Q: The target is the lysozyme inhibitor LprI N-terminal domain-containing protein from Methyloceanibacter methanicus. The binder is a nanobody, and each chain is numbered sequentially from its first residue shown. Every structure and binding effect discussed here is computed, not measured at the bench.
Target sequence: MLIVAWLLSLSVLSANADPEDGPDRLEAANKVIKKKSEELRTRCLENPDIYLPSDAPDYLQGELYERFCWCYGVNSARMGMAELIRKGADGVKSVRTADRYAHAKCYQQAVELGKQQ
Starting nanobody: QVQLVESGGGSVQAGGSLRLSCAASGSTSSILLIGWFRQAPGKEREGVAALLKVLGRLYYADSVKGRFTVSLDNAKNTVYLQMNSLKPEDTALYYCAALDLDSLFDDPFNGFSYWGQGTQVTVSA

Backbone model:
């Protein structure tokens, strides 16, 4: 349910759109976000030793780990792109901050979800 | 792989104009952001202007707004920096830089993925 609520919060690109950005440009930007989200998710899924801290609970595996990686990929890509749109070249450093924030938030949500089992 | 080659630098008197060019070659379809940076002697490198290609959105440092204009010629894969009303404070080595999608999140040192060699702009009083 929390992941669905994030998906329903509308595209961050739409919230940051310049009035002169046409539907084709916004759609193209959303495709870039989708592609990057899928790359980050795949990298996360393939590299649990990198994406899980050494003290991660043993239950963070299987479907729960997959949900974590989905959350991370989507949020990091969306927030990173939003920083570039807001700041241009100055936003590049903020992309790394957005990536770390997305990781921390999605990890916390996955830990809490696993406790409810 | 992307190669960036700057040209158009030179010496000019204050109030004059120059146009810098940044020709990109190689695998340019993945470039997300392309921009201009400058570094004066004894100062840190600073961003001047940038283009977010997917949206066509332009960004300028406050110190150059209204004087500098970025444009793109897609057919030539060339980004231009038109510099008008030049001031001695604009004297610097100007670099073109590009950020591609693949490197955006991968490297702890990730700024821009590709850099040109730079072109000197000198503005005399």
Round 1 makes two CDR3 substitutions in that starting design, D106A and F109N. What happens?

A: In the incumbent, binder D106 forms a salt bridge with target R43, while F109 only grazes target R96. The pair is predicted to be deleterious, so the starting design remains the incumbent. The model gives no trustworthy pose for the variant, so its new contacts can't be read. Alanine has no charge to offer R43, which may be part of the cost.

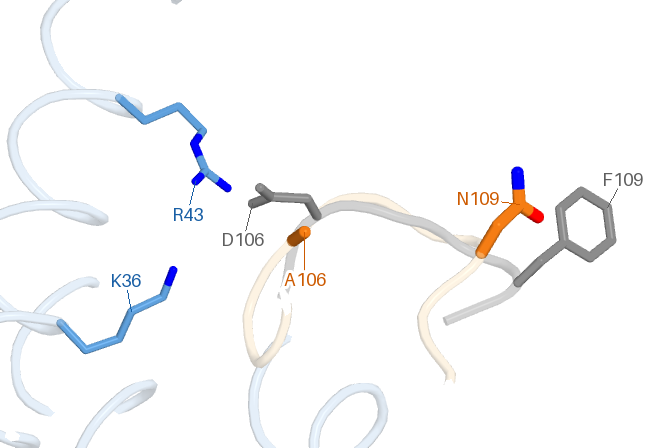
D106A and F109N, with the old side chains in gray, the new ones in orange and target residues K36 and R43 in blue. These views use one predicted model apiece and draw its polar contacts as dashes; the discussion ignores those that don't recur across predictions.

Q: Round 2 pairs L33W in CDR1 with R57G in CDR2. What do the old residues do?

A: L33 packs against target A89. R57 lies against D18 and forms a salt bridge with D21, both on the target. Computed binding goes down sharply, and the incumbent is kept. Again there is no reliable pose. Glycine removes the positive charge that faced D21, a likely contributor, though the tryptophan can't be cleared of blame.

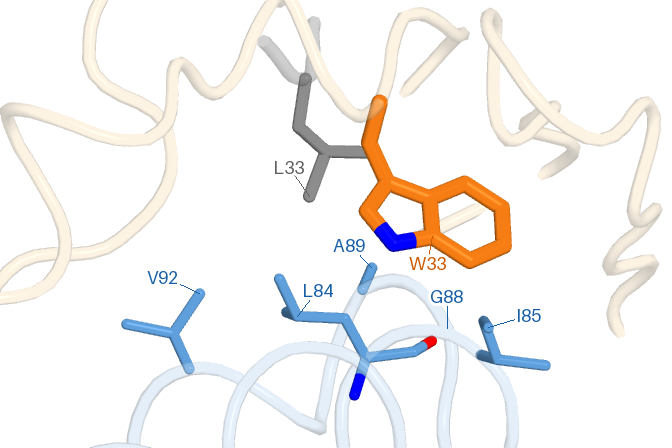
L33W, with target residues L84, I85, G88, A89 and V92.

Q: Round 3 also changes R57, this time to serine, together with L101A in CDR3.

A: R57 still has its acidic partner, D21. L101 packs on target K35 and K36, and its backbone hydrogen-bonds to K36. The double substitution falls far behind in the prediction and is dropped. The variant's contacts can't be resolved with confidence. Serine is polar but uncharged, so the likely loss at D21 resembles that of round 2, and alanine also offers K35 and K36 less surface than leucine.

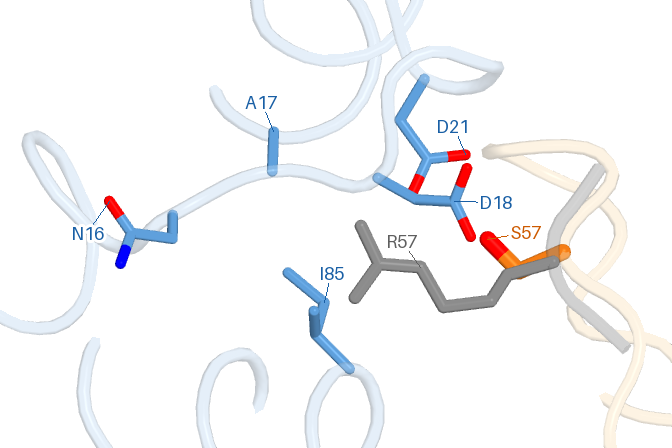
R57S, with target residues N16, A17, D18, D21 and I85.

Q: In round 4, L33 becomes alanine and D102 becomes glutamate: L33A, D102E.

A: L33 covers target A89, and D102 in CDR3 sits near target E39, a residue of like charge. The prediction is strongly deleterious, and the incumbent stands. No dependable pose shows where the new side chains go. Alanine has less hydrophobic surface to give at position 33, and glutamate keeps the negative charge near E39, so neither substitution offers an obvious gain.

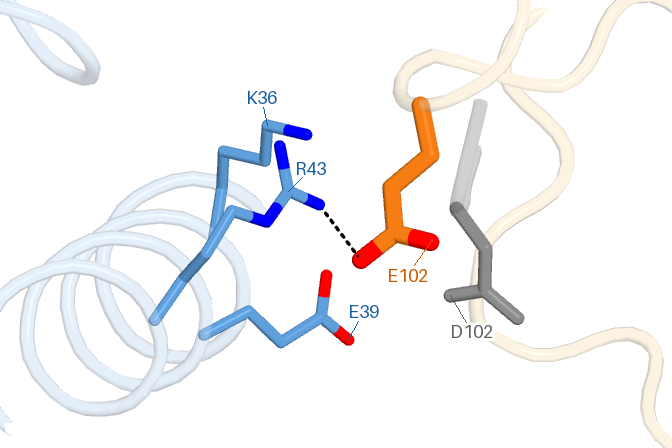
D102E, with target residues K36, E39 and R43.

Q: Round 5 stays in CDR2 with A50L and L55F. Both new side chains are larger.

A: A50 only brushes target A89. L55 is far busier: it packs on target R25, L26, A29 and I85, and its backbone hydrogen-bonds to R25. Computed binding drops heavily, and the pair is not carried forward. The new contacts are too uncertain to describe. Perhaps the extra bulk doesn't fit where the smaller side chains did, but the two changes are not separated.

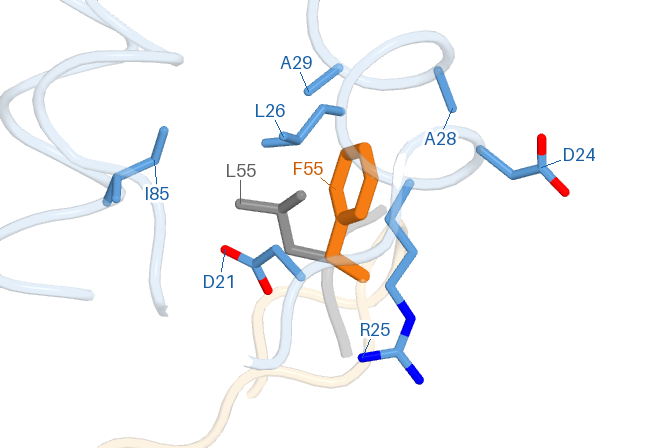
L55F laid onto the earlier design's pose, with target residues D21, D24, R25, L26, A28, A29 and I85.

Q: Round 6 adds size in CDR3: L101Y and G111V.

A: L101 rests on target K35 and K36 with its backbone bonded to K36, and G111 comes only lightly against V92 and R96. The outcome is a large predicted loss, leaving the incumbent in place. With no confident placement of the variant, the cause stays open; added bulk at either position is one possibility.

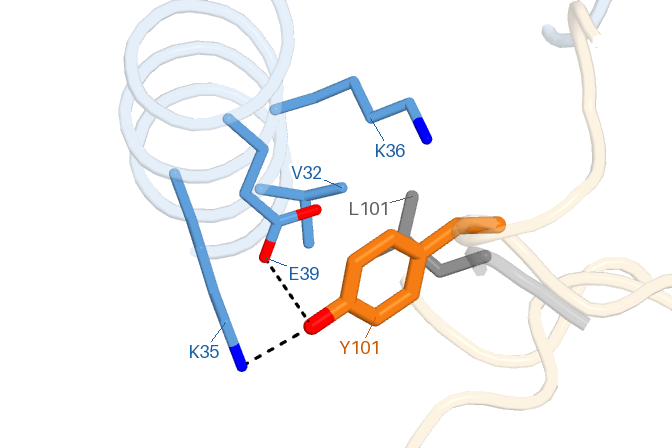
L101Y, with target residues V32, K35, K36 and E39.

Q: Round 7 makes four substitutions at once: L33M, V54I, F105Y and F112W. All are fairly conservative.

A: These are hydrophobic contact positions. On the target, L33 meets A89, V54 meets A28 and A29, and F112 meets A89 and V92. F105 packs on K36, L40, S76, V95 and D99. Together the four come out behind in the prediction, so none is kept. The pose can't be trusted, and nothing in the contacts says which substitution matters.

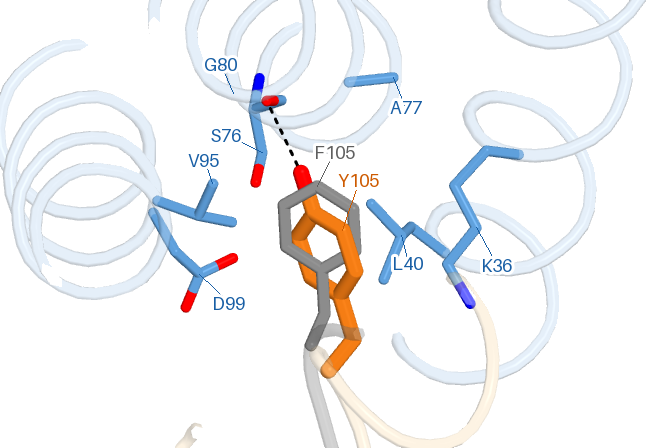
F105Y, with target residues K36, L40, S76, A77, G80, V95 and D99.

Q: Round 8 returns to F105, now as leucine, and adds N110D: F105L, N110D.

A: F105 has the broad packing just described, and N110 hydrogen-bonds to target R96. This pair is predicted to be beneficial and becomes the new incumbent. L105 packs on target L40, V95, R96 and D99, with a backbone hydrogen bond to R96. D110 packs on K93 and R96 and forms a salt bridge with R96. Elsewhere, L99 now packs on L84 and V92, and D102 pairs with K35. A negative charge facing R96 is a plausible source of the gain, though F105L came with it.

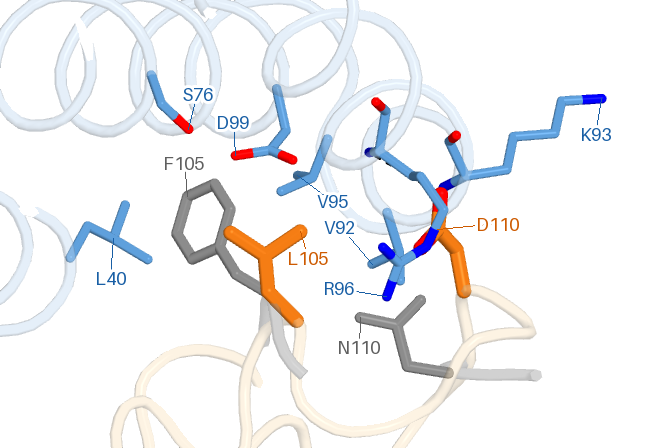
F105L and N110D, with target residues L40, S76, V92, K93, V95, R96 and D99.

Q: Working from that new incumbent, round 9 tries Y59T in CDR2 and L101E in CDR3.

A: Y59 packs on target I85, K87 and G88, and its side chain hydrogen-bonds to the backbone of L84 and I85. L101 packs on V32, K35 and K36, with its backbone bonded to K36. The pair is predicted to be deleterious, and the round 8 design stays. T59 keeps only G88, while E101 makes just light contact with the two lysines and V32. Threonine is much smaller than tyrosine, which probably explains the lost packing at 59.

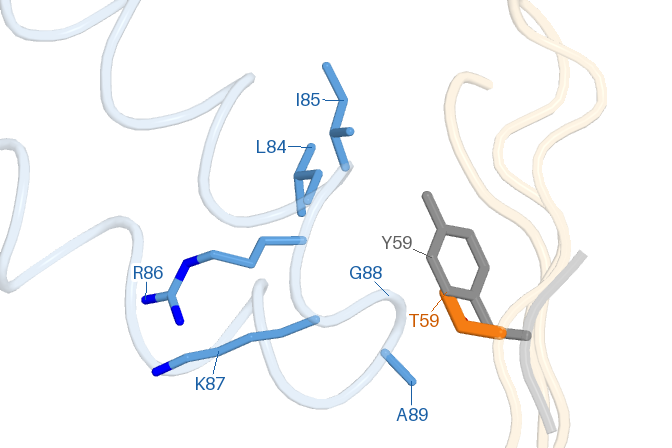
Y59T, with target residues L84, I85, R86, K87, G88 and A89.

Q: Round 10 brings back D106A and F109N, now with D102S and L104F.

A: In the incumbent, D102 pairs with target K35 and D106 with R43. L104 packs on V95 and has a backbone hydrogen bond to K36, while F109 has no lasting contact. Despite the two charge pairs at stake, this set comes out ahead in the prediction and becomes the incumbent. F104 keeps the backbone bond and packs on K36, G80, M81, L84 and V95. S102, A106 and N109 touch the target only lightly, and L105's backbone now bonds to R43. The larger aromatic surface at 104 may outweigh the lost charge pairs, but no variant isolates it.

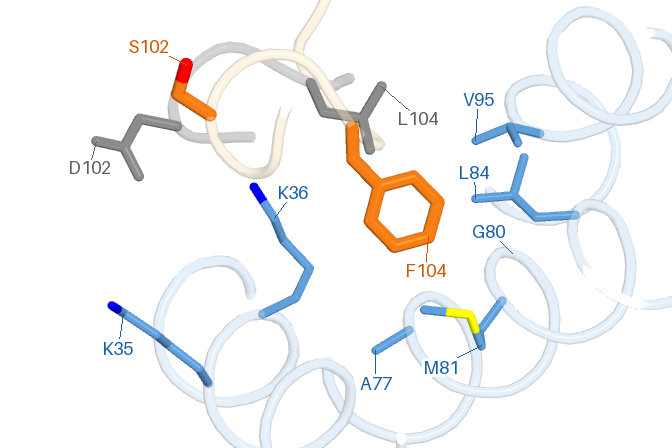
L104F and D102S, with target residues K35, K36, A77, G80, M81, L84 and V95.

Q: Round 11 tries L101E again, this time with P108D.

A: L101 packs on target K35 and K36 and keeps its backbone bond to K36; P108 merely skims R96. Computed binding goes up, and this pair is carried forward. E101 now forms a salt bridge with K35 and retains the backbone bond, while D108 has no steady contact. In round 9, D102 already held K35. With serine at 102, that lysine may be freer to pair with E101.

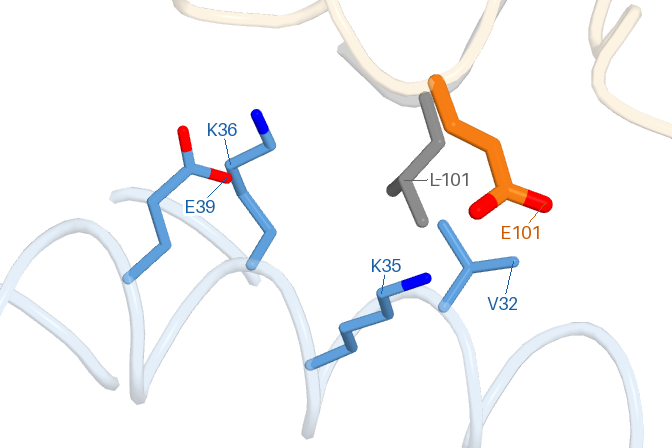
L101E, with target residues V32, K35, K36 and E39.

Q: Round 12 substitutes L58T in CDR2 and S103D in CDR3.

A: Neither old residue holds a steady contact with the target. The result is predicted to be neutral, and the incumbent is retained. The new residues make no lasting contact either, which fits the flat outcome.

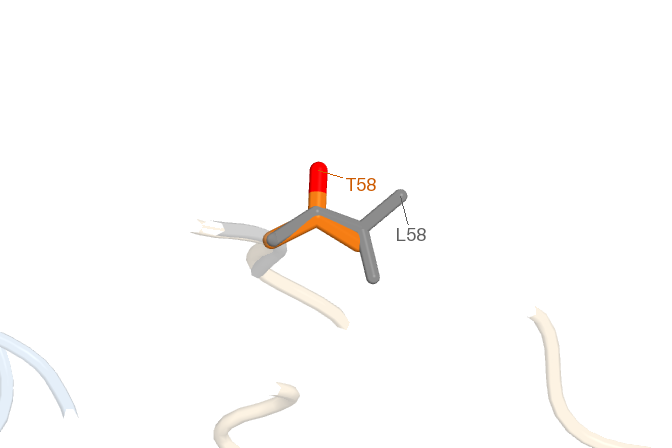
L58T, with no target residue close enough to be drawn.

Q: Round 13 trims two hydrophobic side chains, L52G and L105V.

A: L52 in CDR2 packs on target L84 and I85. L105 packs on K36, L40, V95 and D99, with its backbone bonded to R43. The pair lands far behind in the prediction and is discarded. No confident pose is available, but glycine has no side chain to cover L84 and I85, and valine is smaller than leucine, so lost hydrophobic contact is a reasonable guess.

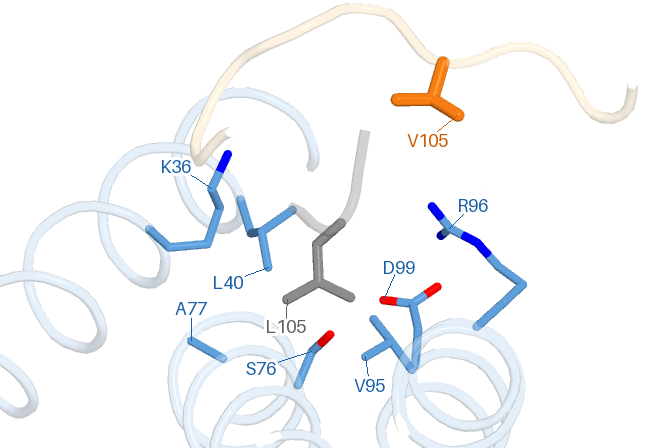
L105V laid onto the earlier design's pose, with target residues K36, L40, S76, A77, V95, R96 and D99.

Q: Round 14 puts an aromatic at 33 and removes a charge at 110: L33Y, D110S.

A: L33 now packs on target G88, and D110 packs on R96. The prediction is strongly deleterious, so the incumbent holds. Yet Y33 gains contacts, packing on L84, G88 and A89 and hydrogen-bonding to the backbone of G88 and A89. S110 only grazes R96, L52 loses L84, and Y59 loses K87. Serine's missing charge may hurt near R96, but the contacts don't fully explain so large a drop.

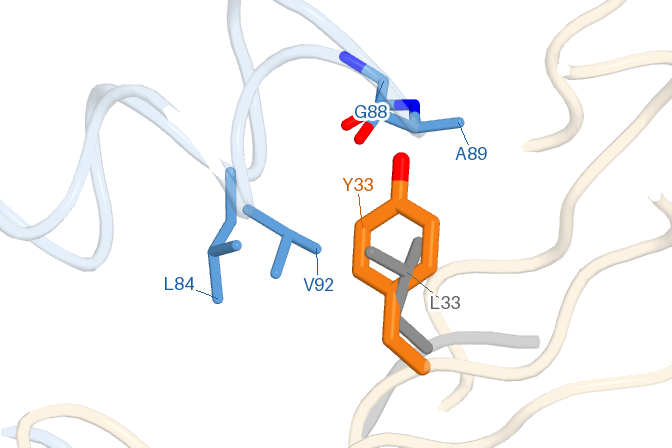
L33Y, with target residues L84, G88, A89 and V92.

Q: Round 15 combines L32I, L55V, R57T and D107T.

A: L32 packs on target V32, and L55 on R25, L26, A29 and I85. R57 pairs with D21, and D107 with R43. The set is predicted to be deleterious and is not adopted. V55 keeps its backbone bond to R25 but packs only on I85; T57 has no steady contact, and I32 and T107 have only light ones. Two salt bridges vanish with the charged side chains, a likely part of the loss.

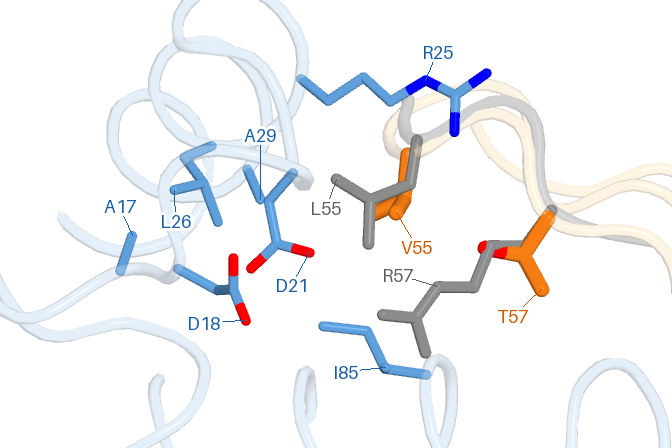
L55V and R57T, with target residues A17, D18, D21, R25, L26, A29 and I85.

Q: Which design finishes as the incumbent?

A: The round 11 design, which carries L101E, D102S, L104F, F105L, D106A, P108D, F109N and N110D. It is predicted to be far ahead of the start, with moderate confidence in its modelled interface.
Final nanobody: QVQLVESGGGSVQAGGSLRLSCAASGSTSSILLIGWFRQAPGKEREGVAALLKVLGRLYYADSVKGRFTVSLDNAKNTVYLQMNSLKPEDTALYYCAALDESSFLADDNDGFSYWGQGTQVTVSA

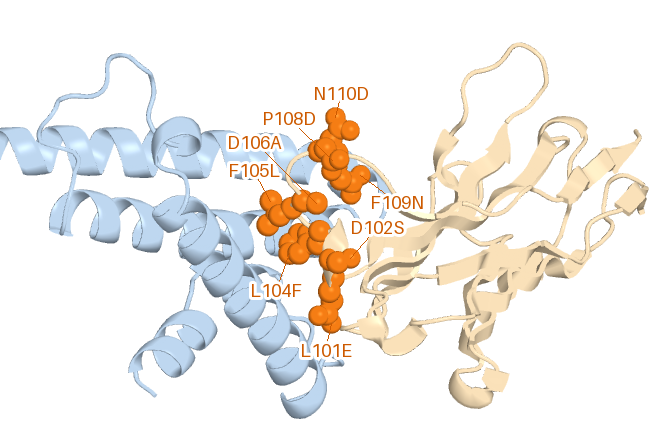
The whole final complex, with the target in pale blue, the binder in pale orange and the side chains that differ from the start as orange spheres.

Q: What does this target want from a binder?

A: The predictions favor hydrophobic side chains over the target's helical surface, with charges matched around them. In CDR2, L52 covers L84 and I85, while L55 covers R25, L26, A29 and I85. Y59 adds packing and a side-chain hydrogen bond. Changes at these positions all came out behind, though always alongside other substitutions. L33 deserves the same caution: tryptophan, alanine, methionine and tyrosine all sat in losing sets.

Charge matters too. R57 suits the acidic D21, and replacing it with glycine, serine or threonine accompanied a loss each time. In CDR3, acids suit the target's basic residues: E101 faces K35, D107 faces R43, and D110 lies against R96. Context counts, since L101E lost in one set and won in another, and D106A did the same.

Between those charges, the predictions favor a large aromatic at 104 and leucine at 105, where tyrosine and valine both appeared in losing sets. Best avoided are stripping the charge from R57, trimming the hydrophobic contacts, and assuming that more contacts mean stronger predicted binding, as L33Y shows. Positions 58 and 103, which have no steady contact, seem freer to vary.